# Changing a minibinder against RacP, residue by residue

The target is the RacP protein from Actinomycetes.

Target sequence: MGRVPANVAGDLVRVALMEARPAGLSTRQLVTATELSQYQVQSGLRFVREVLAAENLTPLTWTRRDGYQLSTEPADWIAYERACVRTELTRIARLLSSTVIPHAQRLPDDEWVQLVLGQLTGVKSALGLLVRGA

Starting minibinder: NFSDEGAEMVERLGEYLKENAKSDEAKAKGAEIFSKFSEHNNIAFDAAFLDEDSEEAIEGYKQASALRKELIDFGAEQLSIAELKAVLEAR

Structure prediction before any mutation:
């Protein structure tokens, strides 16, 4: 019942996810498998995503259907990456429509807003291609 | 993003109230508030894993924050100030 550091929780979560392959695990299943609290599992999941995935070259993914996975299949990574890119596309589009475009309409000669408008419009277009696939 | 200290504190208080609330009804009420907090916190955490700015993540953390406050207020009704402080500040 004592406190568990994030790196220890992360290693326990990682091992449980590796042992569950090819299945994923929900938070509840991770609690059962690791004997950690929900809080400790969440701390471990953050450590896996932010530290261990890059160290082990194995992305941590999540879907509502399958839960958390450390899949070895690139198709699972690609699906998650596209979902994340769609999220970023939406954030950029919102910034453009809610702030940058009205700013540029009010101050069309402002050097900063014209730079941001041009650059973010280009980024939005590039991300749009990734989301649409090929 | 719910702070690690905040979530840990809620867990300690929720577990303490299960054994130390003034009546069986109070123990059940504390358990209910803690269970609702855990549910919303989990929903928000999972949603935030994909998009921390999603409506599901934001609303879930908002609900969890309200339930944390409800649990602390309930703890103040059920425990002495010294007990409450000791539980919230434990490590």
């Amino acid at each position: 019942m004592g406190r568990v550091p994030a790196n220890v929780a992360g290693d326990l979560v990682r091992v449980a996810l590796m042992e569950a392959r090819p299945a994923g695990l929900s938070t509840r299943q991770l609690v059962t498998a690791t004997e950690l609290s929900q809080y400790q599992v969440q701390s471990g999941l953050r450590f896996v995503r932010e530290v261990l995935a890059a160290e082990n070259l194995t992305p941590l993914t999540w879907t509502r259907r399958d839960g958390y996975q450390l899949s070895t299949e690139p198709a699972d990574w690609i699906a998650y990456e596209r979902a994340c890119v769609r999220t970023e596309l939406t954030r950029i589009a919102r910034l453009l429509s809610s702030t940058v475009i009205p700013h540029a309409q009010r101050l069309p000669d402002d050097e900063w807003v014209q730079l941001v408008l041009g650059q973010l419009t280009g980024v939005k277009s590039a991300l749009g291609l990734l989301v649409r696939g090929a | 993003n719910f702070s690690d200290e905040g979530a840990e504190m809620v867990e300690r208080l929720g577990e303490y109230l299960k054994e130390n609330a003034k009546s069986d009804e109070a123990k059940a009420k504390g358990a209910e508030i803690f269970s609702k907090f855990s549910e919303h916190n989990n929903i928000a955490f999972d949603a935030a894993f994909l998009d921390e700015d999603s409506e599901e993540a934001i609303e879930g953390y908002k609900q969890a924050s309200a339930l944390r406050k409800e649990l602390i207020d309930f703890g103040a009704e059920q425990l002495s100030i010294a007990e409450l402080k000791a539980v919230l500040e434990a490590r």

Every structure and binding effect described here is a computed prediction, not a measurement.

## D4->H + F45->I + D51->L

Making D4->H + F45->I + D51->L in the binder is predicted to diminish binding relative to the starting design, our initial baseline. In that design, D4 forms a salt bridge with target R46, F45 rests against target Q42, L45 and R46, and D51 touches target T87. The mutant cannot be placed reliably on RacP, and no single change can be blamed.

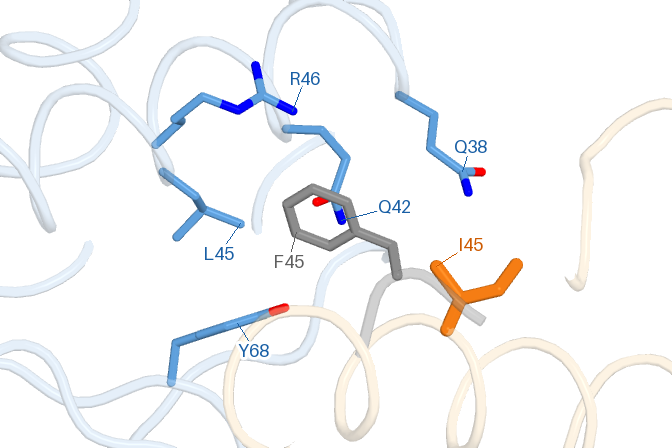
F45->I near target Q42, L45 and R46, with the old side chain gray, the new one orange and target residues blue. Dashes in these pictures mark polar contacts in a single prediction; the text goes by what most predictions agree on, which may be fewer bonds.

## D4->W + S38->L + D46->V

This mutant ranks lower than the baseline. Besides the acidic D4, it replaces S38, which has a backbone hydrogen bond with target Q38, and D46, which lies against target W62 and hydrogen-bonds to target Y68. Trading polar groups for hydrophobic ones may be costly here, though the modelled complex is too uncertain to confirm it.

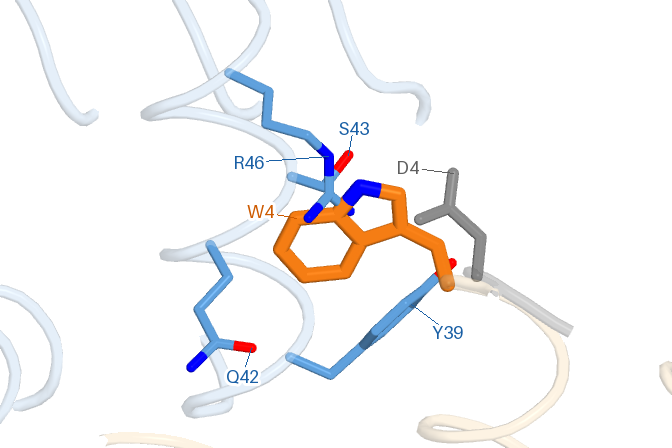
D4->W overlaid on the baseline pose, near target Y39, Q42 and R46.

## E56->N

E56->N is expected to reduce affinity. From the binder's third helix, E56 makes a salt bridge with R64 on a target loop. Asparagine is shorter and uncharged, so losing that pairing is the likely cause, although the mutant's own contacts are unresolved.

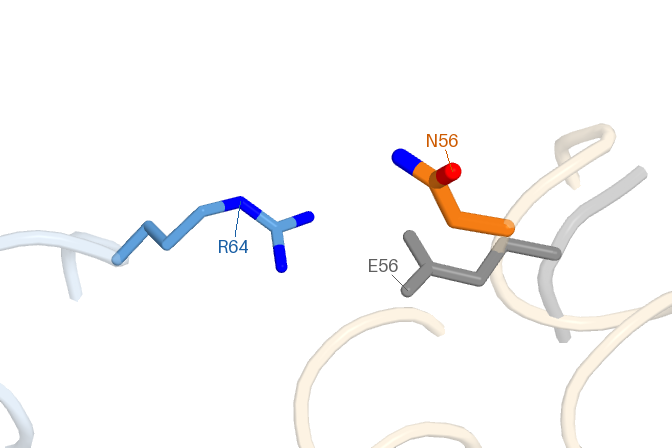
E56->N beside target R64.

## F45->H + D51->T + E56->S

Together, these changes rank lower. They put a more polar ring where F45 meets target L45, remove the acid beside target T87, and take away the charge that pairs with target R64. That last loss echoes E56->N, but any of the changes could contribute, and no dependable structure emerges.

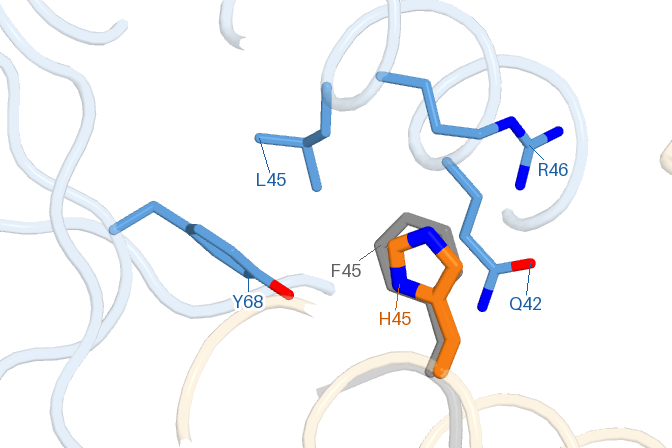
F45->H superimposed on the baseline pose, with target Q42, L45 and R46.

## F45->R

Arginine in place of F45 is predicted to diminish binding. The phenylalanine, on the binder's second helix, covers target L45 and its neighbors Q42 and R46. Where arginine would settle is unclear, but it plausibly suits the leucine poorly and brings a positive charge close to target R46.

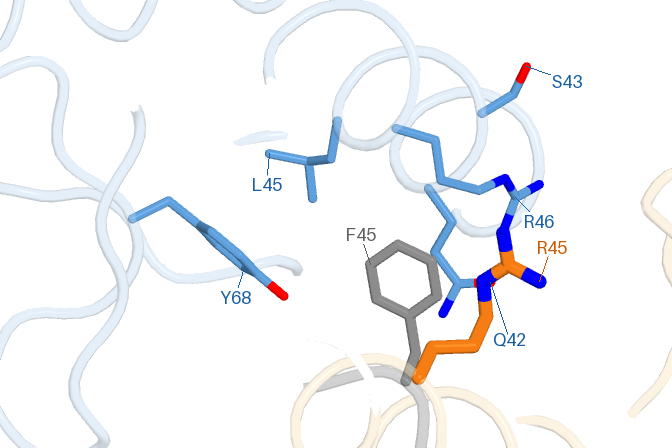
F45->R overlaid on the baseline pose, among target Q42, L45 and R46.

## D46->M

The D46->M mutant ranks lower. Binder D46 sits against W62 and Y68 on the target's strands, hydrogen-bonding to the tyrosine. Methionine often suits aromatic neighbors, but it is longer and a poor hydrogen-bond partner. With no trustworthy placement of the mutant, the need for a short polar group remains an inference.

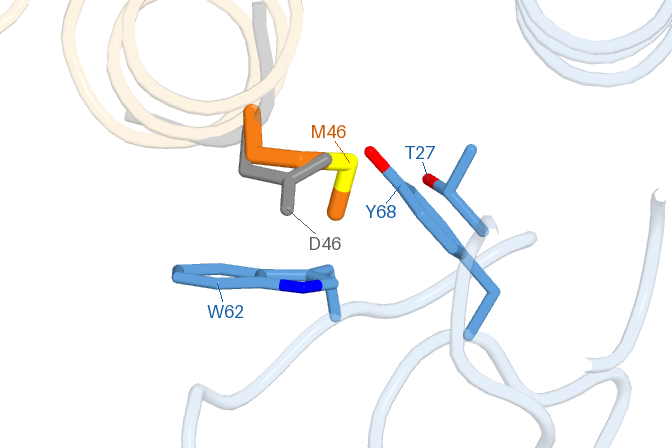
D46->M laid over the baseline pose, near target T27, W62 and Y68.

## F49->V

Affinity is expected to drop with F49->V. Binder F49 nestles among target R49, L60, W62 and Y68, with backbone hydrogen bonds to target R49 and Y80. Valine is probably too short to span this largely hydrophobic patch, and it is less comfortable in a helix. The prediction leaves its position unsettled.

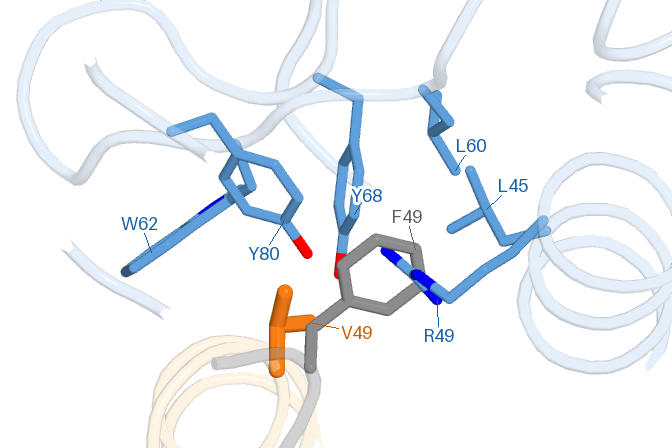
F49->V among target R49, L60, W62, Y68 and Y80.

## L50->H

L50->H ranks about level with the baseline and is not kept. Leucine touches target A83 and C84. Histidine keeps those contacts, reaches target W62 and hydrogen-bonds to target T87, while binder F49 loses its backbone hydrogen bond to target Y80. The gains and the loss may roughly cancel.

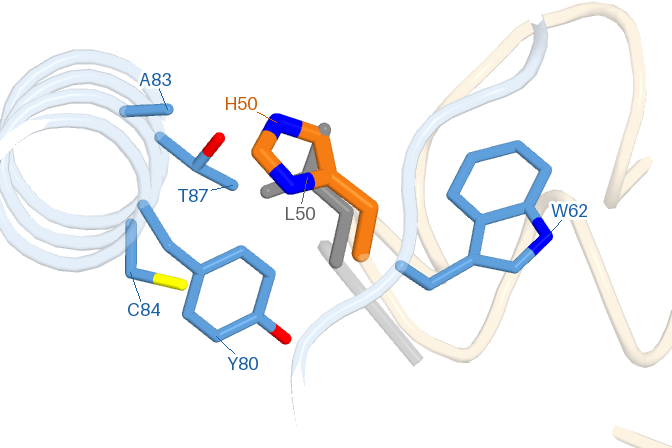
L50->H with target W62, A83, C84 and T87.

## L50->D

At the same position, L50->D is predicted to diminish binding. No clear bound arrangement emerges, but target A83 and C84 offer little to compensate a charge taken out of water. That could explain why histidine, which can stay neutral, is tolerated and aspartate is not.

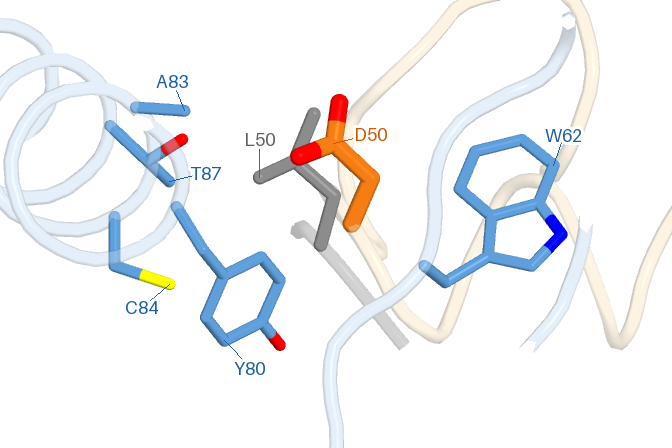
L50->D facing target W62, A83 and C84.

## N42->L

N42->L is predicted to boost binding, and the mutant becomes the baseline. Asparagine touches and hydrogen-bonds to target T27. Leucine gives up that bond but fits against target T27, R28 and Q38, and a salt bridge appears between binder E39 and target R28. Polar residues have carbon-rich stretches too, and broader packing against them, along with the new bridge, seems to outweigh the lost bond.

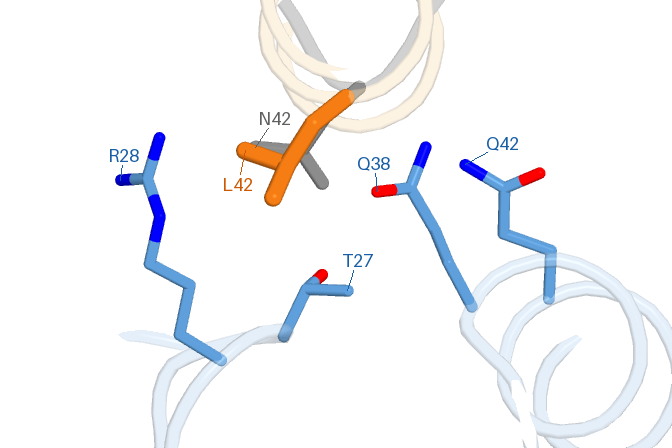
N42->L beside target T27, R28 and Q38.

## F45->I

Made alone on the L42 baseline, F45->I ranks far lower. Isoleucine is hydrophobic, yet the mutant finds no convincing fit. Hydrophobicity alone therefore seems insufficient: the target helix bearing Q42, L45 and R46 probably favors the reach and flat face of phenylalanine.

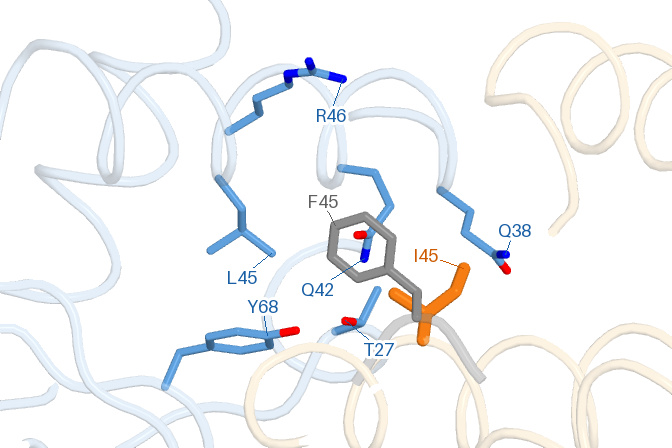
F45->I against target Q42, L45 and R46.

## F2->Q + L42->Y + L50->N

This combination is expected to reduce affinity sharply. In the baseline, F2 only grazes target R46, whereas L42 lies against target T27, R28 and Q38, and L50 against target W62, A83 and C84. The leucine replacements are thus the likelier culprits, but their effects are not separated and the new contacts are unknown.

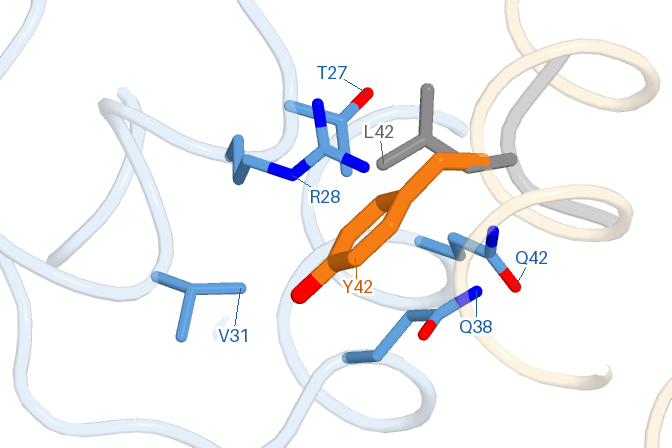
L42->Y within the combined mutant, near target T27, R28, V31 and Q38.

## L42->Y

By itself, L42->Y ranks lower, though the drop is smaller than with the combination. Tyrosine's large, rigid ring may not fit where leucine does, between target T27, R28 and Q38. The model is too ambiguous to show an actual clash.

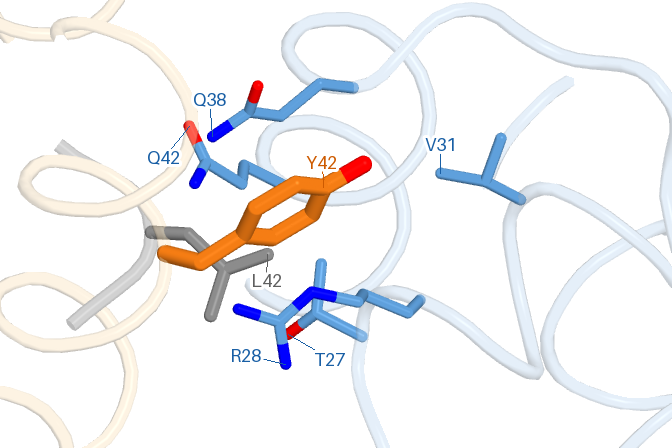
L42->Y alone, near target T27, R28, V31 and Q38.

## S38->Q

S38->Q is expected to enhance affinity and joins L42 in the baseline. Serine offers only a backbone hydrogen bond with target Q38. The longer glutamine keeps it, adds a side-chain hydrogen bond and leans against that same residue. On the first helix, binder E11 also gains contact with target Y39 and a hydrogen bond to its backbone, so the benefit may extend beyond the changed site.

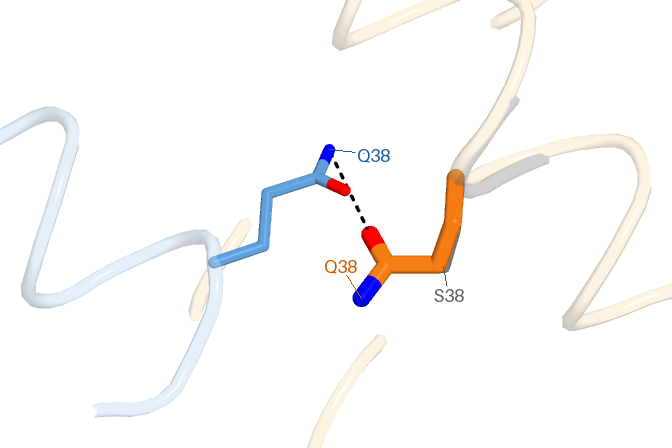
Binder S38->Q next to the target's Q38.

## L50->I

L50->I leaves predicted binding essentially unchanged, so the baseline keeps leucine. Both isomers touch target W62 and A83, and isoleucine exchanges target C84 for Y80, apparently an even trade. Elsewhere, the binder's R91 comes near the similarly charged target R3.

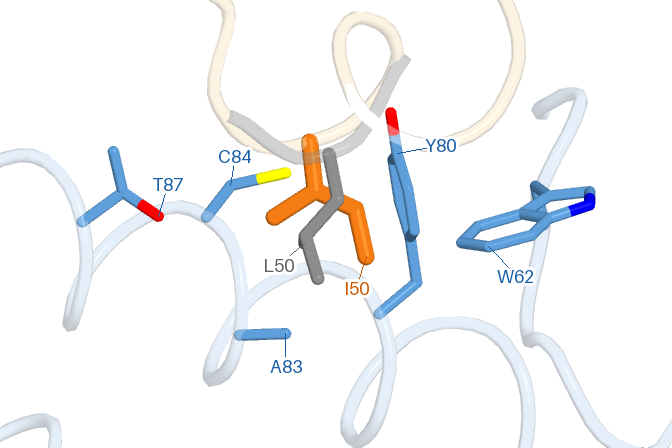
L50->I among target W62, Y80, A83 and C84.

## Q38->K

Changing the binder's new glutamine, Q38->K, is predicted to diminish binding. Lysine retains the backbone hydrogen bond and the packing with target Q38, but loses the side-chain hydrogen bond. Serine lacks it too, which suggests that glutamine's amide matters more than its length.

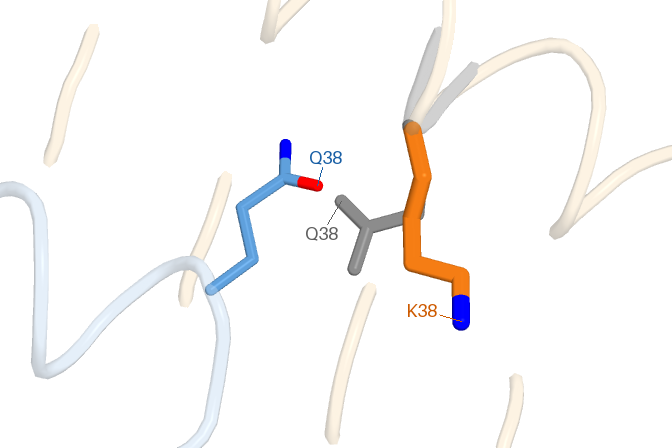
Binder Q38->K next to the target's Q38.

## F49->M + L50->I + I81->P

This mutant ranks far higher, and all its changes are kept. M49 occupies phenylalanine's place among target R49, L60, W62 and Y68, keeping the backbone hydrogen bond to target Y80 but not the one to R49. I50 again swaps target C84 for Y80. Position 81, in the binder's fourth helix, has no lasting contact with RacP before or after.

These contacts do not explain so large a gain. Since L50->I alone is neutral, the cause presumably involves flexible methionine fitting better, proline reshaping its helix, or the changes acting together.

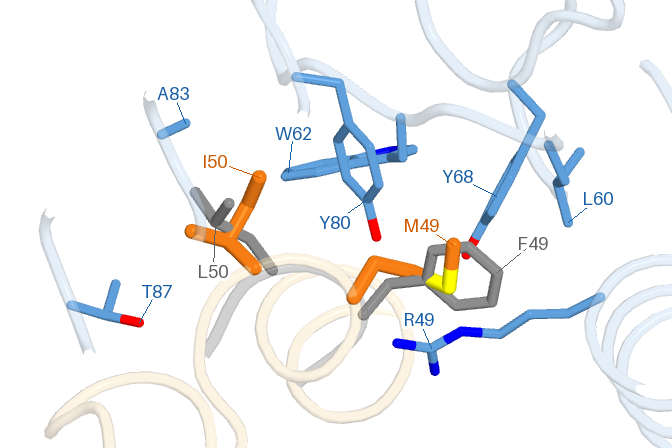
F49->M + L50->I with target R49, L60, W62, Y68, Y80 and A83.

## What RacP wants from a binder

The best design overall carries S38->Q + N42->L + F49->M + L50->I + I81->P. It ranks far higher than the start, and its interface is predicted with confidence.

Final sequence: NFSDEGAEMVERLGEYLKENAKSDEAKAKGAEIFSKFQEHNLIAFDAAMIDEDSEEAIEGYKQASALRKELIDFGAEQLSPAELKAVLEAR

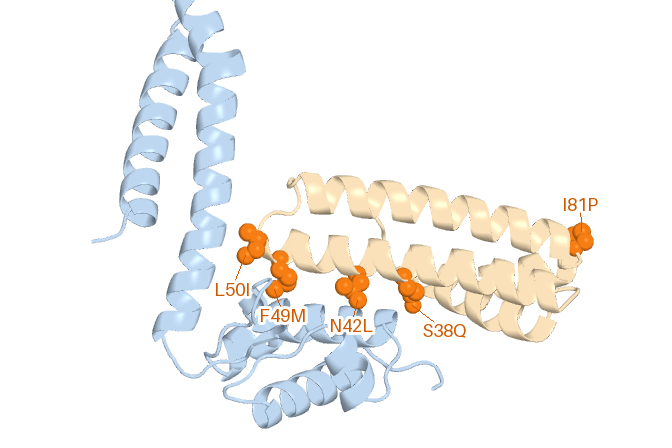
The final complex, with RacP pale blue, the binder pale orange and side chains that differ from the start as orange spheres.

The predictions favor an interface built around the binder's second helix. Position 38 does best with glutamine, hydrogen-bonded to target Q38, and position 42 with a medium-sized hydrophobic residue, leucine, against target T27 and R28. Position 45 prefers phenylalanine over target L45, and position 46 an aspartate that bonds to target Y68. Position 49 calls for a hydrophobic side chain long enough to reach target L60, W62 and Y68, methionine in the best design. Position 50 is more permissive, accepting leucine, isoleucine or histidine.

Around this core, binder E11 and N41 supply hydrogen bonds, and binder acids pair with target arginines: D4 with R46, E8 with R3, D51 and D53 with R91, and E56 with R64. Of these pairings, only the last is tested alone, and the predictions favor keeping it.

They disfavor lysine at binder position 38, tyrosine at 42, isoleucine or arginine at 45, methionine at 46, valine at 49 and aspartate at 50. Hydrophobicity appears to help only where the shape fits, and polar groups where they have a partner.